An asparagine on a short loop between two strands marks this site on a putative bacterial pterin-4-alpha-carbinolamine dehydratase. The binder is an antibody Fv.

Target sequence: MSPLSFQELESELKQLNGWTIENGKLHRAYQFPSFVEAFGFMSSLALVSEALGHHPEWFNVYNRVTIDLTTHDAGGITSKDIEWARKANQLEQFP

Starting design: VH: QVQLQQSGTELMRPGASVKISCKAFGYTFTKYEINWMKQRPGQGLDWIGYISPGTGEATNNRKFKGKATLTVDRSSSTAYMELSSLTSEDSAVYYCARQLTDTSPFGYWGQGTLVTVSA VL: DIVLTQSPTYLAVSLGQRATISCRASESFDDEFLRGAHWYQQKPGQPPKLLIYRLKKLASGIPARFSGSGSRTDFTLTINPVETDDVATYYCQQSFFFPLTFGSGTKLEIK

Co-folded model of the target and the binder:
């Protein structure tokens, strides 16, 4: 799998509300009303991760979840990272 | 209180391998990536790559693929970089560095490790 | 790879005056990517020290006479007023796109 070109990444990022590029990775920070909601979100995305065969680097403290996406063996951001981010955005819309 | 302490100067012969250490203090080692940079005398900085201590996954600059291997030992909070098949082009100061925060660049730097490769 | 070209290579400035260091990227960035531009100071025998990150944020302990700005391809570090402690080499750095790259460097001197 090849990493996205700079132009492809710019184009995709404009369609990914809330996602940015931080330290070369696709990044987003979430804040939920409670730990239960944060954990539920992560639990749902764990299932998505297994279905996609692609897993994030993420961290949770109480109601906050930070997520970084990259494809290590490709050396950058790939369409798998983009697809994961889209699923995350879709999931936050449906409590 | 965040500190990165690197191993000392290495005097090496061509064709040998050297392993440089970077011991981390004052923070949760697995939370932040360790990046490595090369700086030849009087020259700028080249990014070698990084390693995620939590997963052991590394990403290398293609320029250093086959030259530099990045590893970690979580039990000692130490990152390593091994340089193989040394040549005079590998003579440089090597730095490890950690992000200031998860959204910020290199805020904490080791003191540097000088590697000198002589014929 | 994104190439960062700094100018000038050498800069001599009188004490108390303004120094301006430019960094030009080989790609044109939209505004949302500008947060990936950073600046470091390096003195001989020392590791680089972070000055400005995310284009314009001042690192802890860095005096307000340092500032950063930029748009699209061009990033600027401004030192105003220049003091004797500012004699050093300055590097820009980008974290938008792997591989991460540094600028060619600018050596600041007091004339």
């Amino acid at each position: 799998m090849s990493p996205l070109s700079f132009q492809e990444l710019e184009s995709e990022l404009k369609q990914l509300n809330g996602w940015t590029i931080e330290n070369g990775k696709l990044h987003r920070a979430y804040q939920f009303p409670s730990f239960v909601e944060a954990f539920g979100f992560m639990s749902s995305l764990a299932l998505v991760s297994e279905a996609l065969g692609h897993h994030p680097e993420w961290f949770n403290v109480y109601n906050r979840v930070t997520i970084d996406l990259t494809t290590h063996d490709a050396g950058g951001i790939t369409s798998k990272d983009i697809e994961w981010a889209r699923k995350a955005n879709q999931l936050e819309q449906f409590p | 209180q965040v500190q990165l302490q690197q191993s000392g100067t290495e005097l090496m012969r061509p064709g040998a391998s050297v392993k440089i250490s970077c011991k981390a203090f004052g923070y949760t080692f697995t939370k932040y990536e360790i990046n490595w940079m090369k700086q030849r005398p009087g020259q700028g900085l080249d990014w070698i790559g990084y390693i995620s201590p939590g997963t052991g996954e590394a990403t290398n600059n293609r320029k250093f693929k086959g030259k530099a291997t990045l590893t970690v030992d979580r039990s000692s909070s130490t990152a390593y970089m091994e340089l193989s098949s040394l040549t005079s082009e590998d003579s440089a100061v090597y730095y490890c560095a950690r992000q200031l925060t998860d959204t910020s660049p290199f805020g904490y730097w080791g003191q540097g490790t000088l590697v000198t490769v002589s014929a | 790879d994104i190439v960062l070209t700094q100018s000038p290579t050498y800069l001599a400035v009188s004490l108390g005056q303004r120094a301006t260091i430019s960094c030009r990227a080989s790609e044109s960035f939209d505004d949302e990517f500008l947060r990936g531009a950073h600046w470091y100071q390096q003195k001989p025998g020392q590791p680089p020290k972070l000055l400005i990150y995310r284009l314009k944020k001042l690192a802890s302990g860095i005096p307000a006479r340092f500032s950063g700005s930029g748009s699209r391809t061009d990033f600027t570090l401004t030192i105003n007023p220049v003091e004797t402690d500012d004699v050093a080499t300055y590097y820009c750095q980008q974290s938008f796109f792997f591989p991460l790259t540094f600028g060619s460097g600018t050596k600041l001197e007091i004339k």

Binder residues carry H: or L: for the heavy or light chain, and target residues have no prefix. Numbering is sequential along each chain. Each variant is compared with the parent, the best design so far, and is carried forward only if it ranks higher. All structures and outcomes here are predictions from a model, untested by experiment.

## H:33 and H:59

Problem: H:E33 forms a salt bridge with K25 near the like-charged E57, and H:T59 hydrogen-bonds to H72. What follows from E to Y at position H:33 with T to V at H:59?

Solution: The variant ranks far lower, with no reliable pose. Losing the charge, the hydroxyl or both may be responsible.

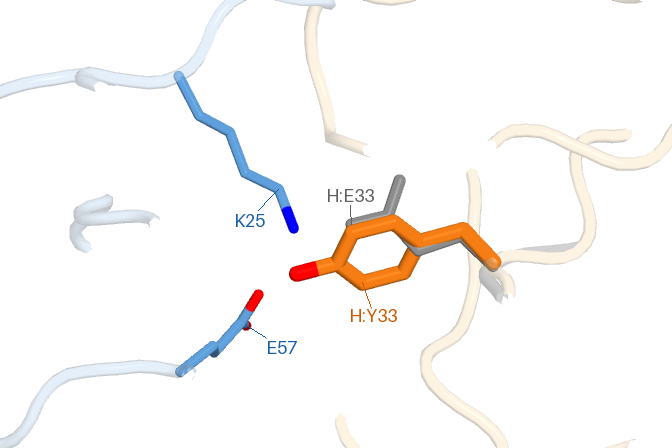
E to Y at H:33, overlaid on the parent's pose, with the old side chain gray, the new orange, and target K25 and E57 blue. The close-ups each come from a single predicted structure, whose polar contacts are dashed; a bond that most other predictions lack is treated as absent in the text.

## L:33

Problem: L:F33, in CDR-L1, rests against E10, L13 and I21. How does F to N at position L:33 fare?

Solution: It ranks higher and becomes the parent. L:N33 hydrogen-bonds to E10, L:F96 gains contact with F6 and L9, and H:S52 bonds to E57. A small amide may suit the charged E10 while leaving L:F96 room.

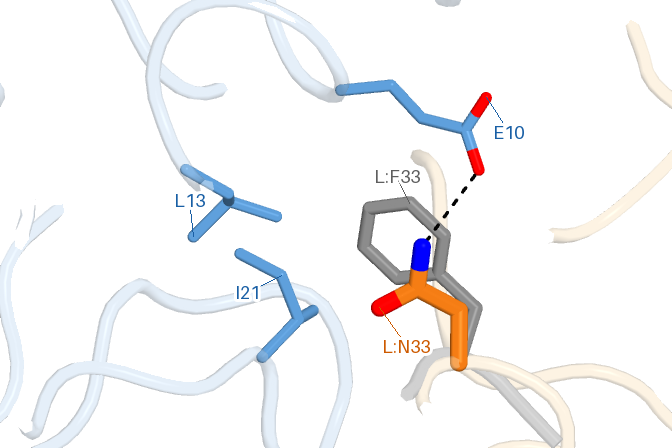
F to N at L:33, with E10, L13 and I21.

## H:104

Problem: H:S104, in CDR-H3, makes a backbone hydrogen bond to N23. What does S to G at position H:104 do?

Solution: The calculation strongly disfavors it and yields no dependable pose. Glycine could make the same bond, so added loop flexibility is a plausible cause.

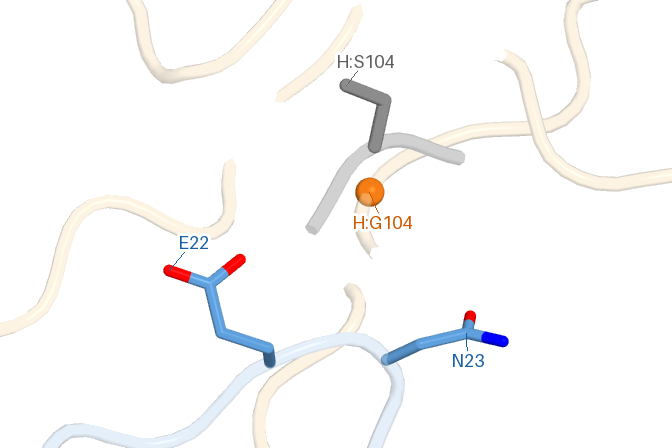
S to G at H:104, with E22 and N23.

## H:99

Problem: H:Q99, also in CDR-H3, lies against N23. What about Q to S at position H:99?

Solution: This ranks much lower, and the binder's placement becomes uncertain. Serine may be too short to support N23 or its own loop.

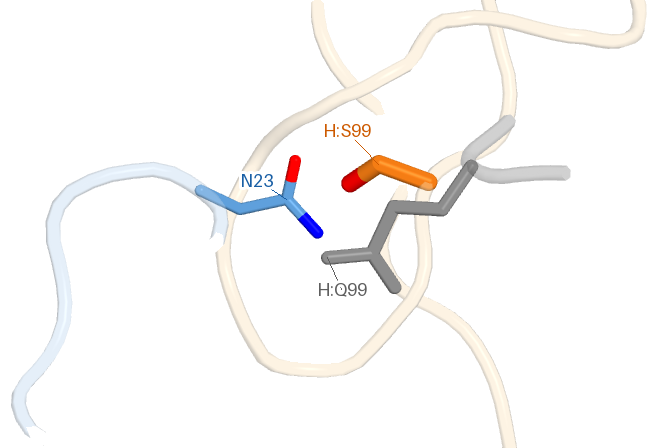
Q to S at H:99, overlaid beside N23.

## H:33 and L:96

Problem: H:E33 pairs with K25, while L:F96 in CDR-L3 nestles among F6, L9, E10, L13 and I21. How do E to S at position H:33 and F to P at L:96 fare?

Solution: They are heavily disfavored, and no clear pose emerges. Removing either the salt bridge or the ring on this largely hydrophobic patch could explain it.

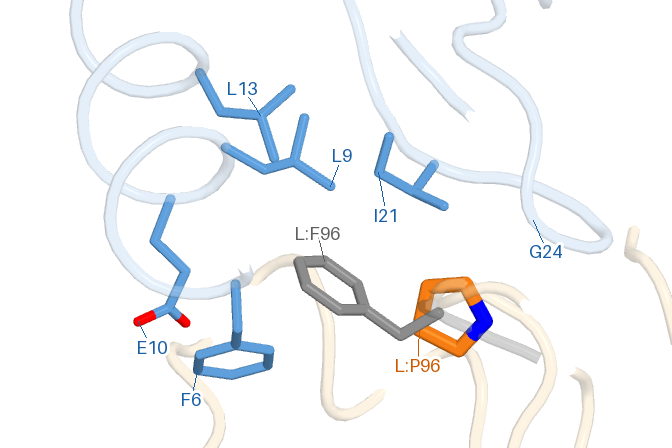
F to P at L:96, overlaid beside F6, L9, L13 and I21.

## H:50 and H:105

Problem: H:Y50 leans on H72, and H:P105 grazes N23. What comes of Y to K at position H:50 with P to I at H:105?

Solution: The pair ranks far lower and cannot be placed reliably. Lysine may repel nearby K25, and losing proline may loosen CDR-H3.

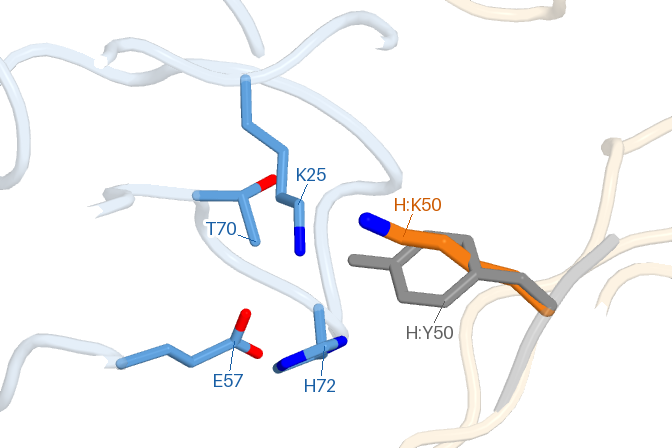
Y to K at H:50, overlaid beside K25, E57, T70 and H72.

## H:31 and L:36

Problem: H:K31 touches F59, while L:G36 has no lasting target contact. What about K to R at position H:31 with G to N at L:36?

Solution: Strongly favored, this variant becomes the parent. H:R31 still touches F59, and L:N36 hydrogen-bonds to the I21 backbone, though H:D102 loses its backbone bond to N23. The new bond to the strand plausibly helps, but neither change is tested alone.

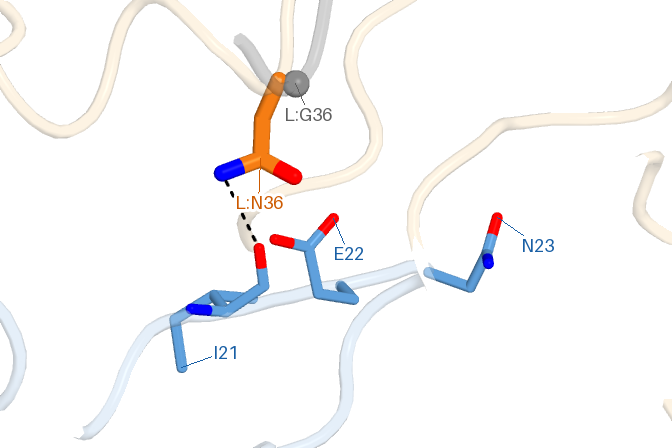
G to N at L:36, with I21, E22 and N23.

## H:104 and L:30

Problem: H:S104 bonds to N23. L:D30 forms a salt bridge with K14 and a backbone bond to the like-charged E10. How do S to E at position H:104 and D to S at L:30 compare?

Solution: The variant ranks lower. Both backbone bonds persist, L:S30 adds a hydrogen bond to E10, and H:D102 settles against H27. The lost K14 bridge may outweigh these gains, or the glutamate may be unwelcome.

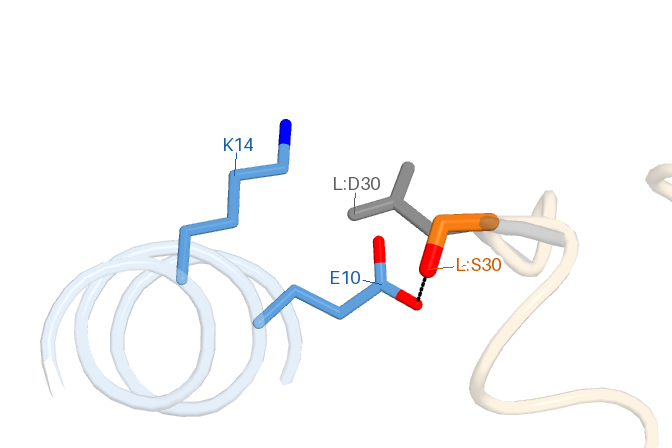
D to S at L:30, with E10 and K14.

## H:102 and L:35

Problem: H:D102 brushes E22, N23, H27 and T66, and L:R35 lies on T20. What follows from D to P at position H:102 with R to Q at L:35?

Solution: The design ranks much lower, without a trustworthy pose. Proline may distort CDR-H3, or glutamine may cover T20 less well.

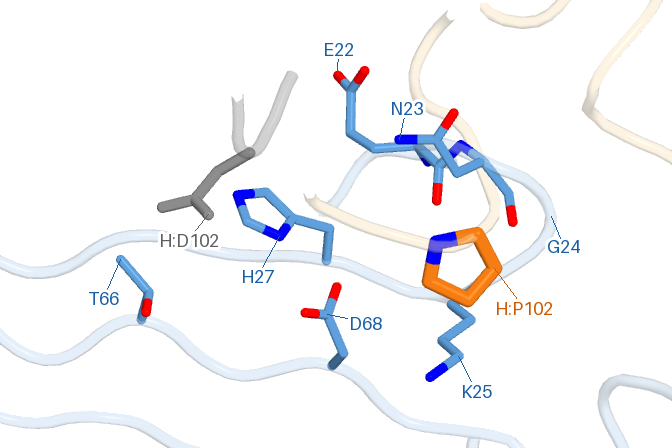
D to P at H:102, overlaid beside E22, N23, H27 and T66.

## H:50 and H:105 again

Problem: H:Y50 sits against K25 and H72, and H:P105 skims N23. What about Y to W at position H:50 with P to A at H:105?

Solution: The calculation strongly disfavors them. Tryptophan keeps both neighbors and L:F98 gains packing, but alanine leaves the target, and the bonds from H:S52 to E57 and H:S104 to N23 disappear. A bulkier ring or looser loop may misalign these polar groups.

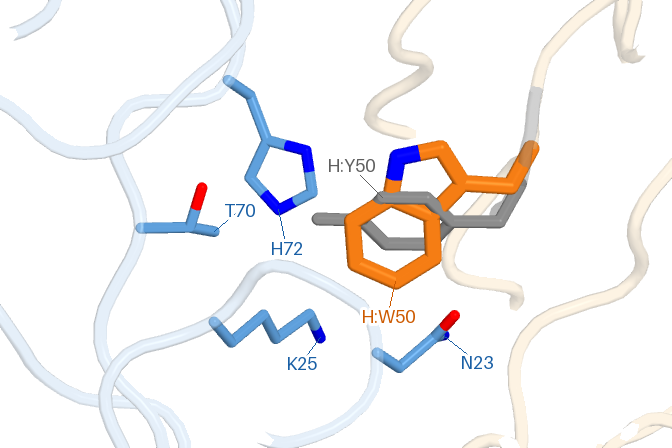
Y to W at H:50, with N23, K25, T70 and H72.

## H:33 and L:98

Problem: H:E33 pairs with K25, and L:F98 covers G24 and G75. What do E to D at position H:33 and F to N at L:98 bring?

Solution: The variant ranks higher and is the new parent. H:D33 keeps the bridge, though near E57, and L:N98 hydrogen-bonds to the G75 backbone. L:L100 meets N23, while L:F97 loses L4 and L9. The shorter acid or the new bond could account for the gain.

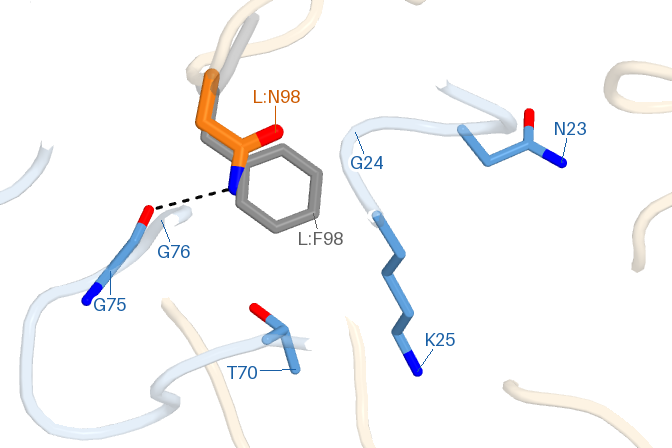
F to N at L:98, with G24, G75 and G76.

## H:59 and L:97

Problem: H:T59 bonds to H72 and touches G75, while L:F97 rests on S5 and F6. How do T to I at position H:59 and F to P at L:97 fare?

Solution: They rank far lower. The pose shifts, isoleucine keeps only packing, and proline makes no stable contact. H:Y50 loses its hydrogen bond to H72, and L:I2 and L:E27 leave F6, suggesting that both regions are disturbed.

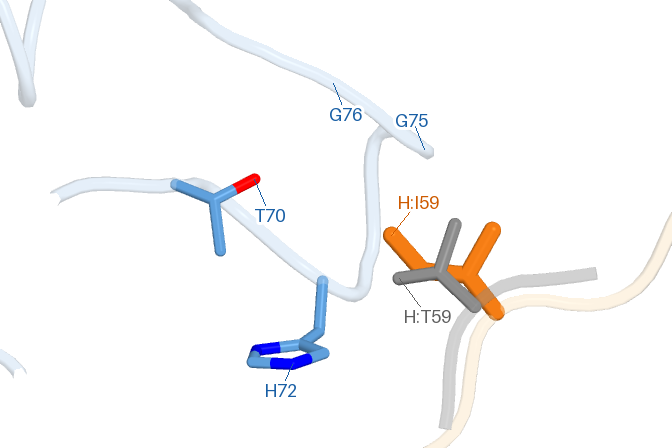
T to I at H:59, with H72 and G75.

## L:95

Problem: L:S95 bonds backbone to backbone with N23 and G24. What does S to D at position L:95 do?

Solution: It is heavily disfavored, leaving the pose unresolved. Such a close approach probably leaves little room for a larger, charged side chain.

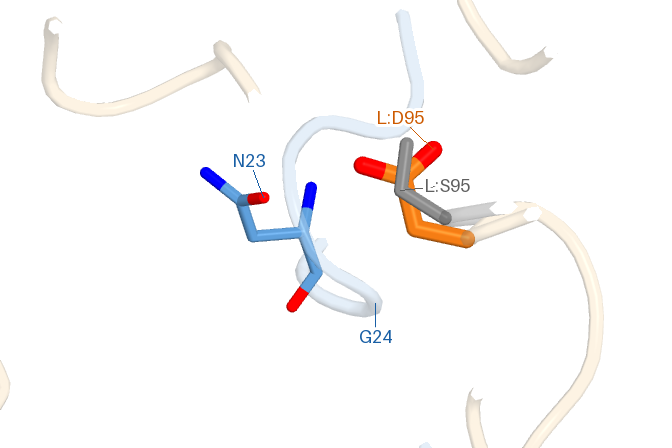
S to D at L:95, overlaid beside N23 and G24.

## H:104 again

Problem: H:S104 still makes its backbone bond to N23. What about S to R at position H:104?

Solution: The ranking is essentially unchanged, so the parent stays. Arginine keeps the bond, and H:Q99, H:T101 and H:D102 gain contact with N23 as L:L100 loses it. Backbone shape seems to matter more here than side-chain size.

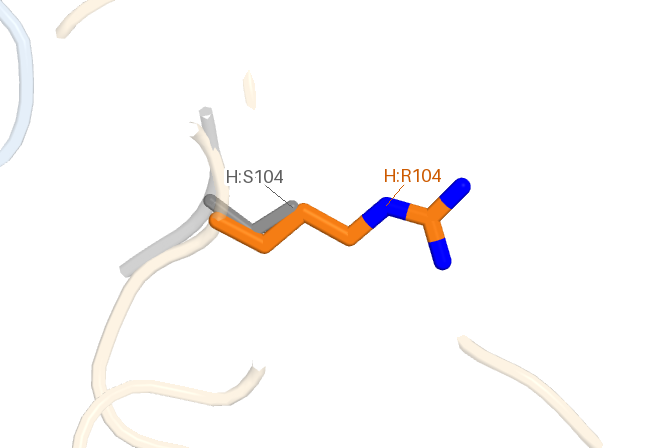
S to R at H:104, with no target residue near enough to draw.

## L:30 and L:97

Problem: L:D30 engages E10 and K14, and L:F97 covers S5 and F6. What comes of D to S at position L:30 with F to G at L:97?

Solution: The calculation disfavors the pair. Serine bonds to E10 but gives up K14, glycine has no lasting contact, and L:L100 leaves N23. The missing bridge or the missing ring could be the cost.

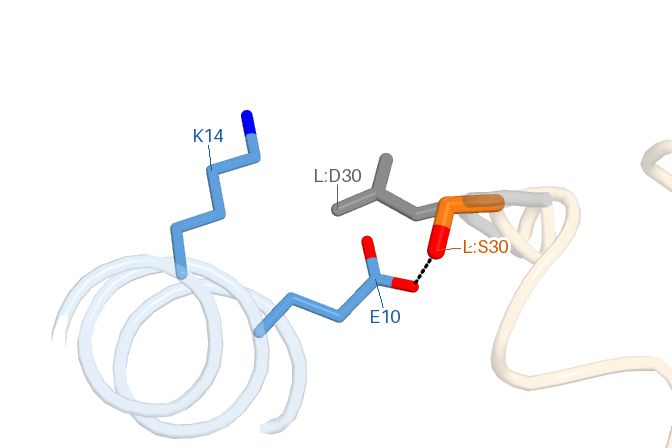
D to S at L:30, with E10 and K14.

## L:98

Problem: L:N98 hydrogen-bonds to the G75 backbone. How does N to Y at position L:98 compare?

Solution: It ranks about level, and the parent is kept. Tyrosine bonds to the N23 backbone and lies on G24, while L:F97 regains L4 and L9. One backbone partner apparently substitutes for another.

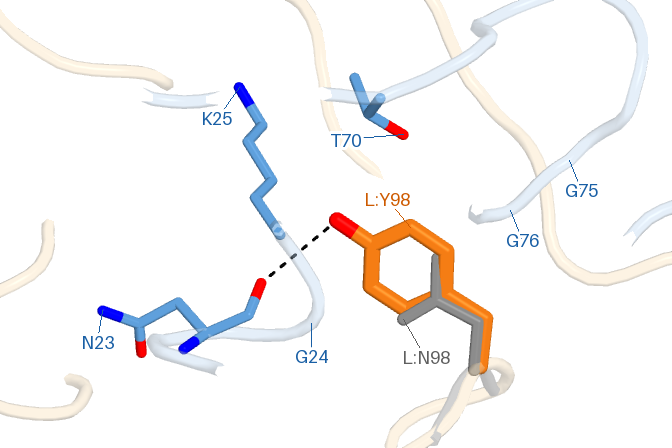
N to Y at L:98, with N23, G24 and G75.

## What the target wants

The best design ranks far higher than the start and carries H:R31, H:D33, L:N33, L:N36 and L:N98.

Final design: VH: QVQLQQSGTELMRPGASVKISCKAFGYTFTRYDINWMKQRPGQGLDWIGYISPGTGEATNNRKFKGKATLTVDRSSSTAYMELSSLTSEDSAVYYCARQLTDTSPFGYWGQGTLVTVSA VL: DIVLTQSPTYLAVSLGQRATISCRASESFDDENLRNAHWYQQKPGQPPKLLIYRLKKLASGIPARFSGSGSRTDFTLTINPVETDDVATYYCQQSFFNPLTFGSGTKLEIK

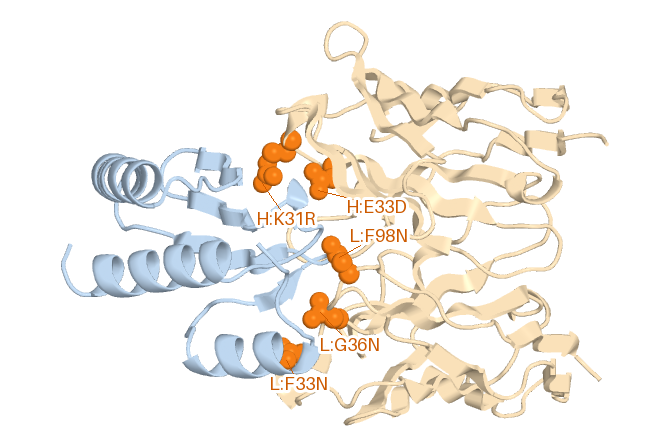
The final complex, with the target pale blue, the binder pale orange and changed side chains as orange spheres.

The predictions favor hydrogen bonding around the N23 loop: a small serine at L:95, asparagine at L:36 for the I21 backbone, and asparagine or tyrosine at L:98. In CDR-H3 they favor glutamine at H:99 and accept serine or arginine at H:104.

Along the helix bearing F6, favored designs have aromatic rings at L:96 and L:97, a small amide at L:33 for E10, and an acid at L:30 for K14. Elsewhere they keep an acid at H:33 for K25, the hydroxyl-bearing H:Y50 and H:T59 for H72, and arginines at H:31, L:35 and L:54 for F59, T20 and E22. Many of these preferences rest on paired changes or on contacts alone.

The calculation argues against glycine at H:104, serine at H:99 and aspartate at L:95. Less directly, it cautions against adding or removing prolines in either CDR3, replacing H:Y50, and giving up the salt bridges to K14 and K25.